Substitutions in a minibinder against a hemerythrin-like protein

A tryptophan marked one end of the site, followed by a helical face on which glutamates mingled with leucines and valines. It belonged to the target, a hemerythrin-like domain-containing protein from a Myxococcales bacterium. Every structure and binding outcome described here was predicted by computation, and none was measured.

Target sequence: MGEVRDRVLAMHRELRCELAEVQRWARGAAVAPAEVPELRARLRALLLDFRVVLDAEEELLAPVLLGLDDWGPLRVLELHEQHEVQRGLVESILVRAANMGSAHALTVETDRLMLGLFRQGEEGNLREALLHDDLVLVDQSSG

Starting binder sequence: GPSKKEKVKKYKERIKKRFKRWVKIFAEIFRGDDDDDDDDDDDDDDDDDDDEIKDIFKPVFRRIGNIFEKMLDFVEEKFPDDDADDDDDDDD

A model of the two together, with the target as the first chain:
């Protein structure tokens, strides 16, 4: 379990680092119009990598979650729910970015990806999935 | 004690909260393709080109709904023999 957790967290950290690099590039005053096609291609490659990571995360985490306790199947369903959300976001950005011709528009989509995929939900889900602290610590009344 | 019953009830509440959150997000995506600029870029990018985005999220929402049904079914199976309020829990 610790190895699976560490591997998943490492994959997310790498994606976050790559996204931050794309985000900084997209926001930078150094983005000349001639660079926009490569920035778009870099964002597309990142999104495709994200799809691969989501599939790998599901394969790695689901068996571990299923075996944690009697509530394992619920934990797996929660993982699937979050991954459906993330896939939808990734697909929507892939569609929008495919035709964008400006660094500003690509910056908006990169910012949306950063906020929607790496904000509170991703790290909170990993903690719940790997440590099951919410289900064990408190009768779920932590609002 | 009451720990299993209380945990089942709290799991149902947690599932319901997650579903409400999704309904809210889905309603924002479909609230008429807000063409106004009440928000900066998030809504502006949703103009006419977003029909394809809606087509992406319709099946996502359907799959999320199916997942929530499975979550509720699992919670009900986890607590099948206790007095889960038979007269109320069956379909009311």
């Amino acid at each position: 379990m610790g190895e699976v957790r560490d591997r998943v967290l490492a994959m997310h950290r790498e994606l976050r680092c790559e996204l931050a690099e794309v985000q900084r590039w997209a926001r930078g005053a150094a983005v000349a119009p001639a660079e926009v096609p490569e920035l778009r291609a870099r964002l597309r490659a990142l999104l495709l990598d994200f799809r691969v990571v989501l599939d790998a995360e599901e394969e790695l985490l689901a068996p571990v979650l299923l075996g944690l306790d009697d509530w394992g199947p619920l934990r797996v369903l929660e993982l699937h729910e979050q991954h459906e959300v993330q896939r939808g976001l990734v697909e929507s950005i892939l569609v929008r970015a495919a035709n964008m011709g400006s660094a500003h528009a690509l910056t908006v989509e990169t910012d949306r990806l950063m906020l929607g995929l790496f904000r509170q939900g991703e790290e909170g889900n990993l903690r719940e999935a790997l440590l099951h602290d919410d289900l064990v610590l408190v009768d779920q009344s932590s609002g | 004690g009451p720990s299993k019953k209380e945990k089942v009830k709290k799991y149902k509440e947690r599932i319901k909260k997650r579903f409400k959150r999704w309904v809210k997000i889905f309603a924002e995506i479909f609230r008429g393709d807000d063409d106004d600029d009440d928000d900066d870029d998030d809504d502006d990018d949703d103009d006419d080109d977003d029909d394809e985005i809606k087509d992406i999220f319709k099946p996502v929402f359907r799959r999320i709904g199916n997942i929530f049904e499975k979550m509720l079914d699992f919670v009900e199976e986890k607590f099948p023999d206790d007095d889960a309020d038979d007269d109320d829990d069956d379909d009311d």

The 92-residue binder, the first parent, had two helices joined by an aspartate-rich loop. Its second helix ran along the target from Asp70 and Trp71 to Arg96, while its first offered arginines to the target's Glu78 and Glu81.

The first mutant, Tyr11Lys with Ile53Gly and Arg63Gly, was expected to reduce affinity. Lys11 still lay against the target's Trp71 and Leu74, but the glycines gave up packing on its Ser92, Val95 and Arg96 and a salt bridge to its Glu84, and the binder shifted. Glycine may also have loosened the second helix.

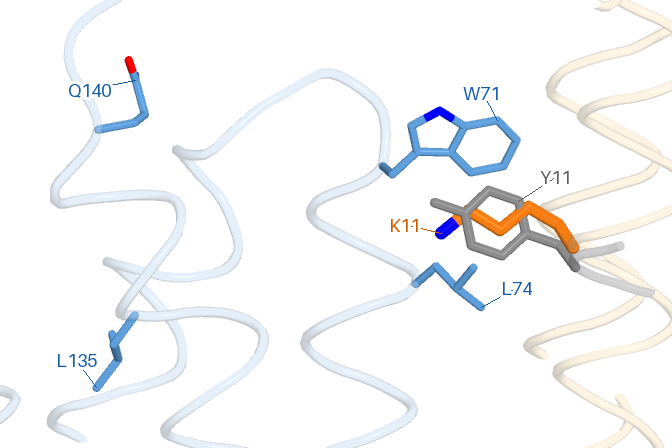
Tyr11Lys, with the old side chain in gray, the new in orange, and target residues including Trp71 and Leu74 in blue. Only one of the repeated predictions is pictured each time, with dashes for its possible hydrogen bonds; the text goes by what most predictions agree on, which may be fewer bonds.

Combining Tyr11Phe, Arg14Tyr, Asp41Gly and Ile53Arg was expected to reduce affinity. No reliable complex emerged, so losing the binder's Arg14 salt bridge to target Glu78, or placing a positive charge near target Arg96, remained only possible causes.

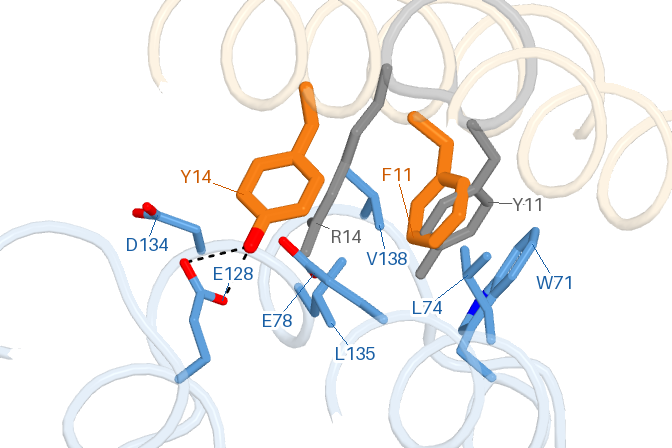
Tyr11Phe and Arg14Tyr beside target Trp71, Leu74 and Glu78.

With Asp42Ser, Ile53Asp, Phe74Leu and Lys78Glu, affinity was expected to fall, and the binder's placement was uncertain. The parent's Phe74 had covered the target's Trp71, Pro73 and Leu74, and its Lys78 had paired with target Asp70, which a glutamate would probably repel.

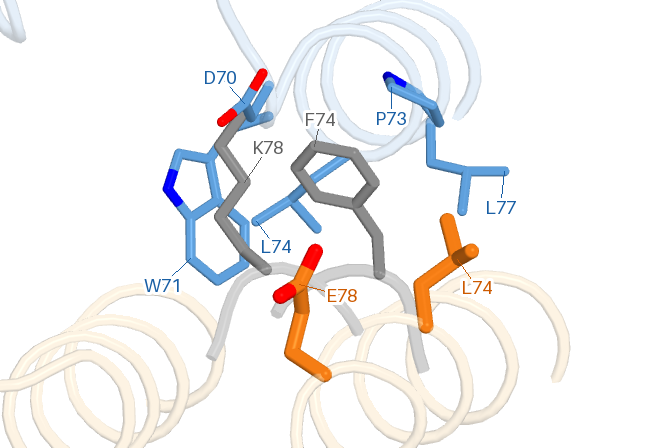
Phe74Leu and Lys78Glu near target Asp70, Trp71 and Pro73.

Asp45Met, Asp46Glu, Glu52Lys and Met71Tyr were expected to reduce affinity sharply. The binder's Met71 had sat among the target's Leu74, Leu77, Glu78 and Glu81. A rigid ring may have fitted poorly there, though no dependable model showed it.

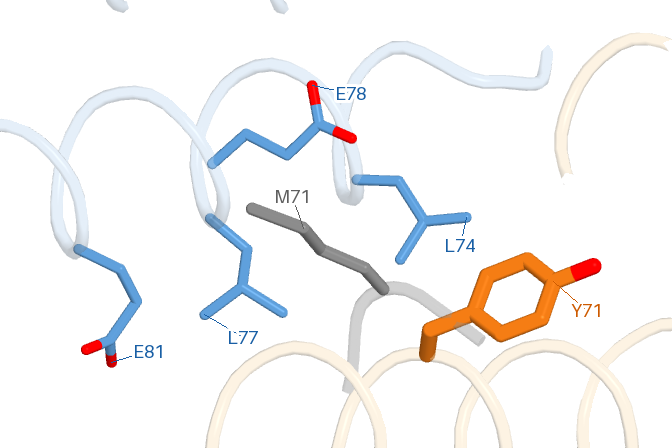
Met71Tyr among target Leu74, Leu77, Glu78 and Glu81.

For Asp41Leu, Ile67Phe and Phe74His, a large reduction in affinity was expected, with no clear binding mode. Phenylalanine may have crowded the target's Leu77, His80 and Glu81, while histidine offered its Trp71 a more polar partner.

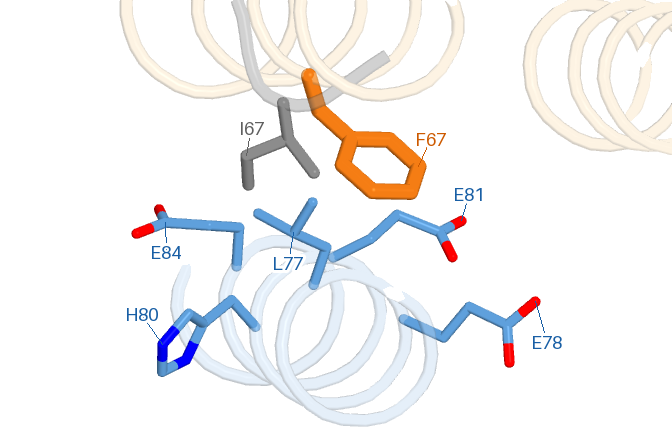
Ile67Phe, overlaid on the parent's pose, with target Leu77, His80 and Glu81.

A mutant carrying Ile15Val, Asp41Val, Lys70Arg and Met71Arg was expected to reduce affinity. Both arginines replaced side chains that had rested on target Leu77. Positive charge looked reasonable beside the target's glutamates, and the complex was too uncertain to explain the loss.

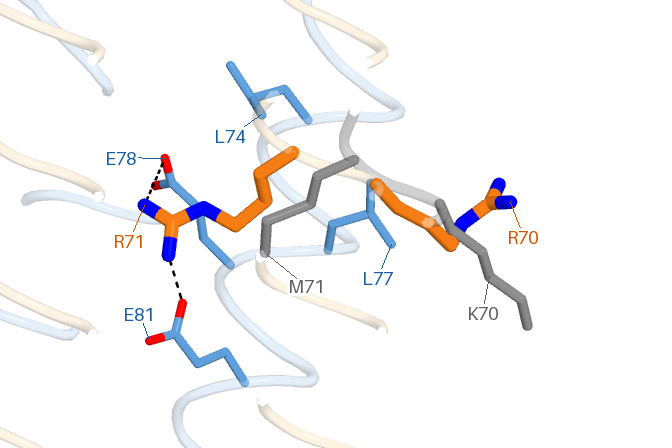
Met71Arg and Lys70Arg near target Leu77, Glu78 and Glu81.

Val8Tyr, Ile25Phe, Ile29Gln and Met71Lys together were expected to enhance affinity. Lys71 kept methionine's packing on the target's Leu74 and Leu77 and added salt bridges to its Glu78 and Glu81, as suits a slender carbon chain with a charged tip. On the first helix, previously idle positions engaged: Tyr8 reached target Trp71 and Phe25 reached target Val85, while Gln29 only grazed the surface. The credit could not be divided, and this mutant became the parent.

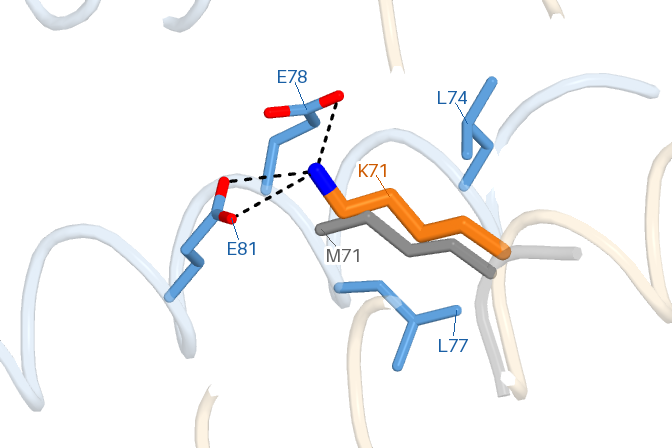
Met71Lys among target Leu74, Leu77, Glu78 and Glu81.

Adding Phe25Tyr, Ile53Leu and Ile67Lys was expected to reduce affinity. Leu53 and Lys67 kept their predecessors' partners, and Lys67 even gained a salt bridge to target Glu84. Tyr25, however, left target Val85 to hydrogen-bond with the backbone of target Gly116, perhaps a poor trade for hydrophobic packing.

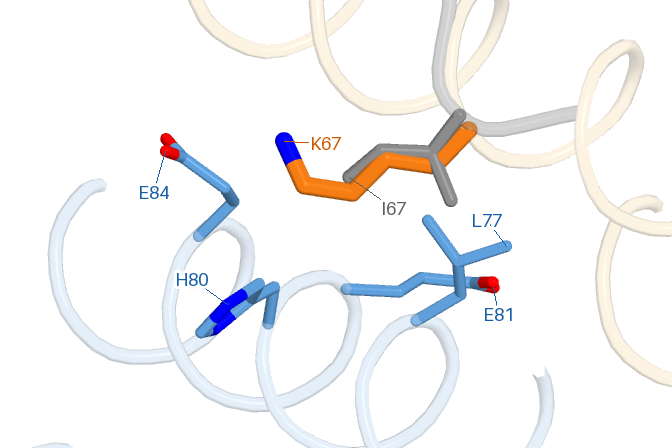
Ile67Lys beside target Leu77, His80, Glu81 and Glu84.

With Tyr11Gln, Trp22Asn, Asp50Asn and Glu52Lys, enhanced affinity was expected, and all four were carried forward. Binder position 11 moved from the target's Trp71 and Leu74 to its Leu137. The smaller Asn22 preserved tryptophan's hydrogen bond to target Glu81 and contact with Val85, and nearby Phe25 gained target Leu89. Asn50 made no lasting contact and Lys52 stayed on target Val95, though shedding negative charge may have helped against this acidic surface.

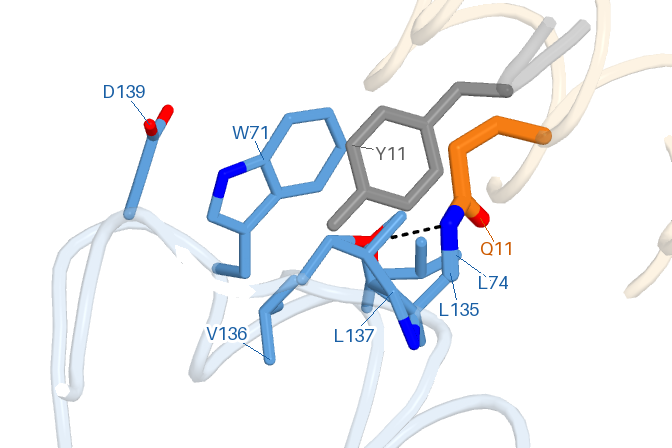
Tyr11Gln with target Trp71, Leu74 and Leu137.

Tyr8Ile, Phe25Tyr, Phe74Trp and Val75Asp were expected to reduce affinity greatly, and the binder could not be placed reliably. Its Tyr8 had already lost steady contact in the parent. Extra bulk and charge beside target Trp71, or a hydroxyl near target Val85 and Leu89, were plausible causes.

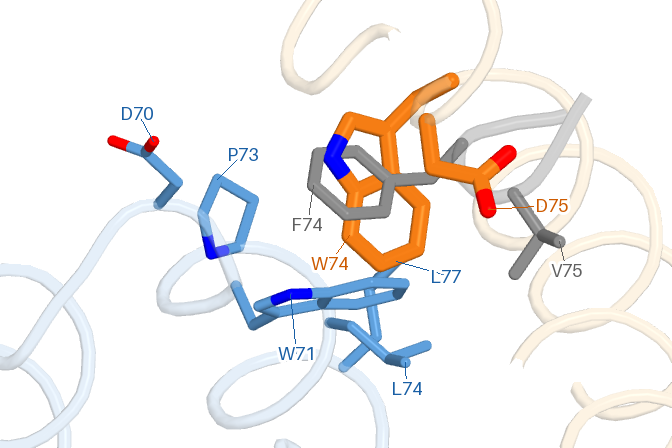
Phe74Trp and Val75Asp, overlaid on the parent's pose, near target Asp70, Trp71 and Leu74.

The combination of Arg18His, Asn22His, Val75Arg and Lys78Leu was expected to reduce affinity steeply. It altered the binder's hydrogen-bond donor to target Glu81 and its packing on the target's Asn125, Asp70 and Trp71. Without a trustworthy complex, the cause stayed unresolved.

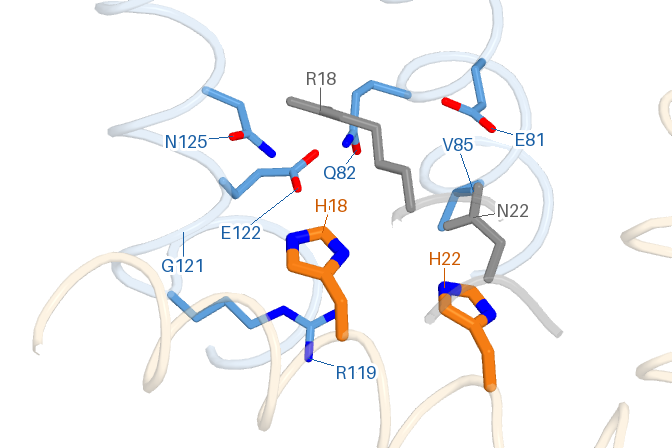
Arg18His and Asn22His, overlaid on the parent's pose, near target Glu81, Val85 and Asn125.

Phe26Leu, Ile56Val and Val60Tyr were expected to enhance affinity, and this mutant became the parent. Leu26 settled on the target's Val85 and Gly88, where phenylalanine had made no stable contact. Tyr60 exchanged valine's contact with target Glu84 for Arg87, Gly88 and Glu91, while Val56 kept the target's Glu91 and Val95. The binder's Arg18 also gained a salt bridge to target Glu128. Glycine leaves a hollow on a helix, and better filling around Gly88 may have contributed.

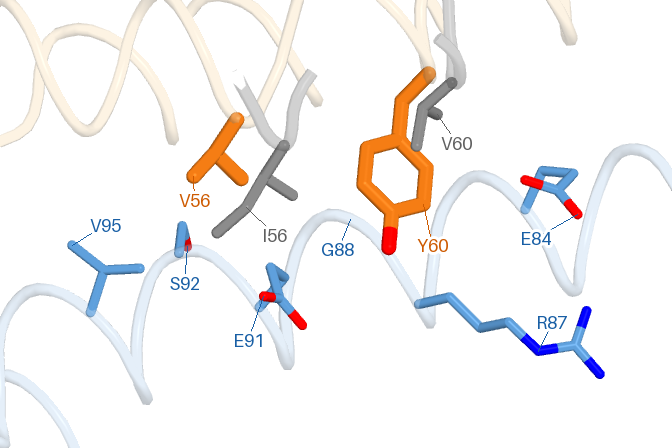
Val60Tyr and Ile56Val along target Arg87, Gly88, Glu91 and Val95.

Introducing Arg18Lys, Phe25Val, Ile53Met and Ile64Arg was expected to reduce affinity. Lys18 kept the salt bridges to target Glu78 and Glu128, Met53 met target Val95, and Arg64 stayed on target Val85. But the parent's Phe25 had by now spanned the target's Val85, Leu89, Gly116, Arg119 and Gln120, whereas valine merely brushed Val85. The binder's Leu26 lost its packing too, suggesting a weakened hydrophobic patch.

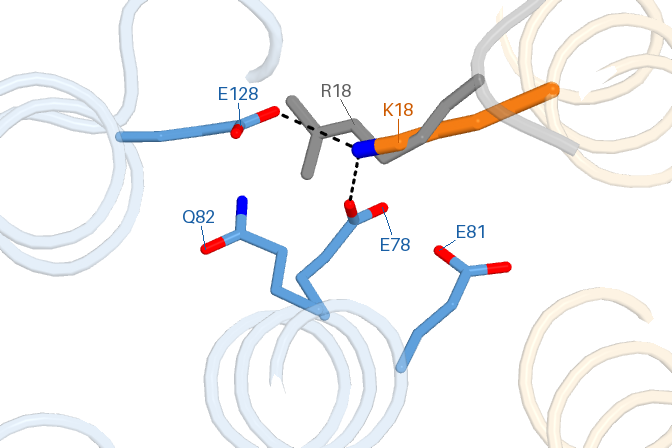
Arg18Lys near target Glu78, Glu81 and Glu128.

For Phe25Arg, Gly32Val, Tyr60Arg and Lys78Asp, a severe drop in affinity was expected, and no convincing complex formed. Charge repulsion was a reasonable guess, since arginines replaced rings beside the target's Arg119 and Arg87, and aspartate replaced the partner of its Asp70.

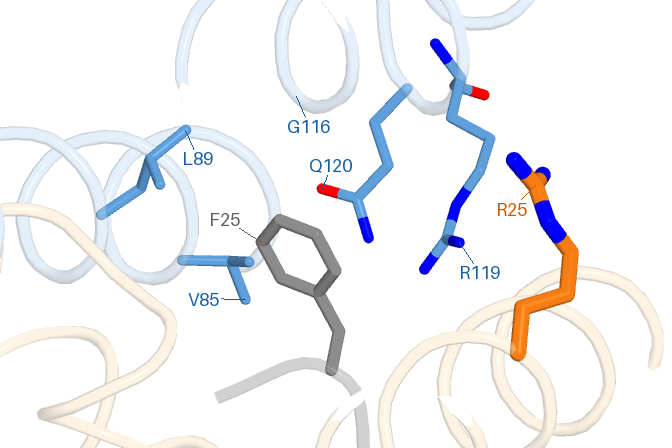
Phe25Arg, overlaid on the parent's pose, among target Val85, Leu89 and Arg119.

Arg14Ile, Phe68Met, Lys71Gln and Phe79Trp were expected to leave affinity about unchanged, so the parent stayed. Ile14 lost the target's His132 and Asp134, Trp79 lost its Trp71, and position 68 remained off the interface. Gln71 kept the packing on target Leu74 and Leu77 and hydrogen-bonded to Glu81, which also gained a salt bridge from the binder's Arg18, possibly in compensation.

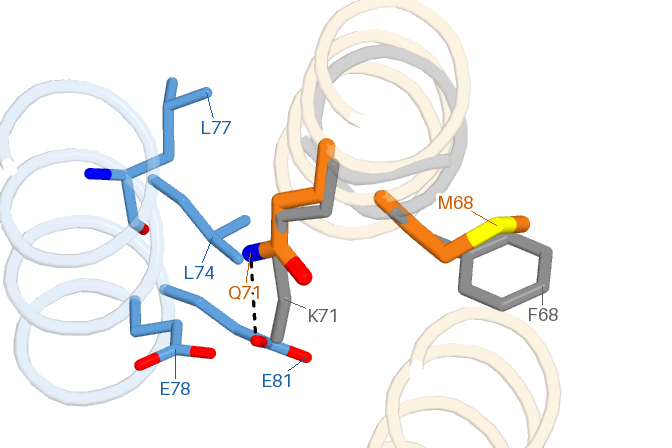
Lys71Gln and Phe68Met with target Leu74, Leu77 and Glu81.

Together, Ile53Ala, Phe57Thr and Phe79Ile were expected to reduce affinity markedly. The parent's Phe57 had lain over the target's Gly88 and Ser92, and its Phe79 on target Trp71, while Ile53 hardly reached the surface. Lost aromatic packing seemed a likely cause, although the mutant's placement was unreliable.

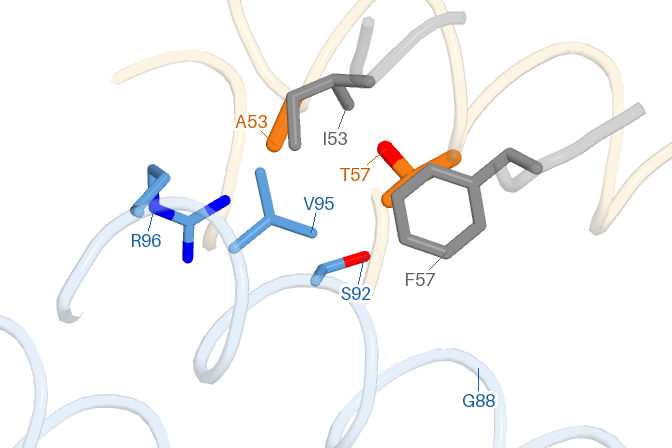
Phe57Thr and Ile53Ala along target Gly88, Ser92, Val95 and Arg96.

With Gln11Asn, Phe25Ser, Leu26Ala and Tyr60Asn, reduced affinity was expected. Asn11 moved from target Leu135 to Trp71, and Asn60 hydrogen-bonded to target Glu84. These contacts apparently did not repay the packing lost around the target's Val85, Gly88 and Leu89 as the side chains shrank.

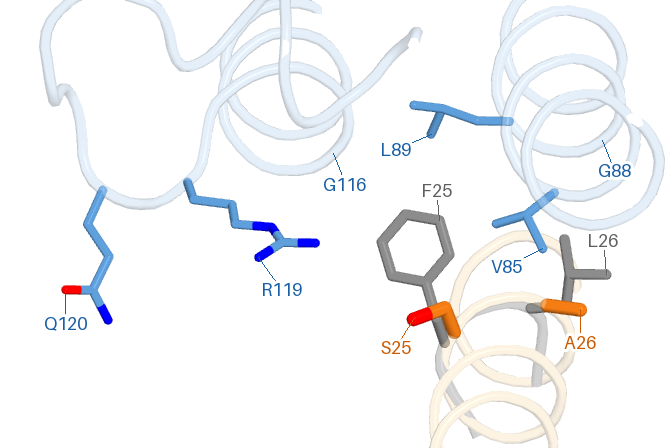
Phe25Ser and Leu26Ala near target Val85, Gly88 and Leu89.

Gln11Lys, Arg14Ile, Tyr60Ala and Lys71Gln were expected to make little difference to affinity and were not kept. Lys11 found target Trp71, Gln71 and Arg18 again engaged target Glu81, and Ile14 and Ala60 made no steady contact. The binder's Tyr60 thus appeared dispensable, at least in this company.

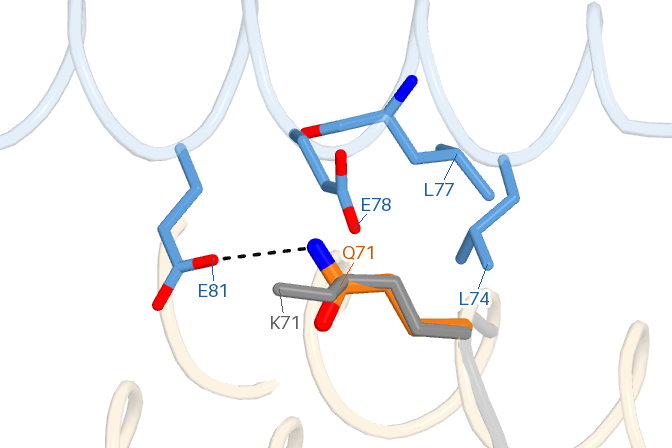
Lys71Gln among target Leu74, Leu77, Glu78 and Glu81.

The best design carried Val8Tyr, Tyr11Gln, Trp22Asn, Ile25Phe, Phe26Leu, Ile29Gln, Asp50Asn, Glu52Lys, Ile56Val, Val60Tyr and Met71Lys. Its interface was confidently modelled, and its substitutions were expected to enhance affinity greatly over the start.

Final binder sequence: GPSKKEKYKKQKERIKKRFKRNVKFLAEQFRGDDDDDDDDDDDDDDDDDNDKIKDVFKPYFRRIGNIFEKKLDFVEEKFPDDDADDDDDDDD

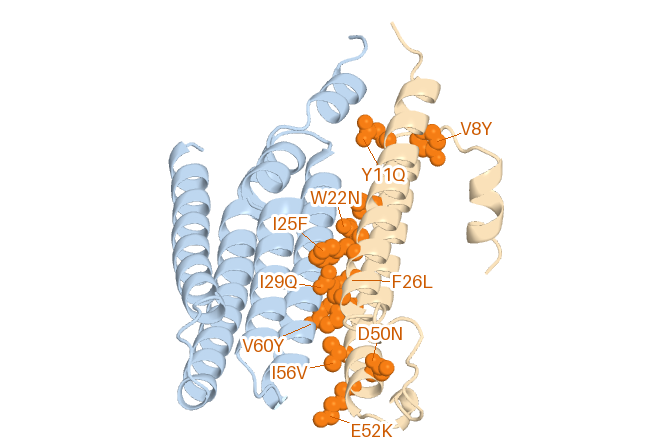
The final complex, with the target in pale blue, the binder in pale orange, and side chains that differ from the start as orange spheres.

Because substitutions always came in groups, the preferences of individual positions remained inferences. The predictions favored hydrophobic cover over the target's Val85, Gly88, Leu89 and Ser92, supplied by the binder's Phe25, Leu26, Phe57 and Ile64. Around the target's Glu78 and Glu81 they favored positive or hydrogen-bonding partners: Arg18, Asn22, and a lysine or glutamine at binder position 71 that could also lie across the neighboring leucines. Toward the target's Trp71 and Asp70, they favored keeping the binder's Ile67, Phe74 and Lys78, whereas its Arg14 and Tyr60 seemed more negotiable. They went against every mutant that replaced the binder's Phe25, Ile53 or Phe74, removed the positive charge of its Lys78, or put tyrosine or arginine at its position 71.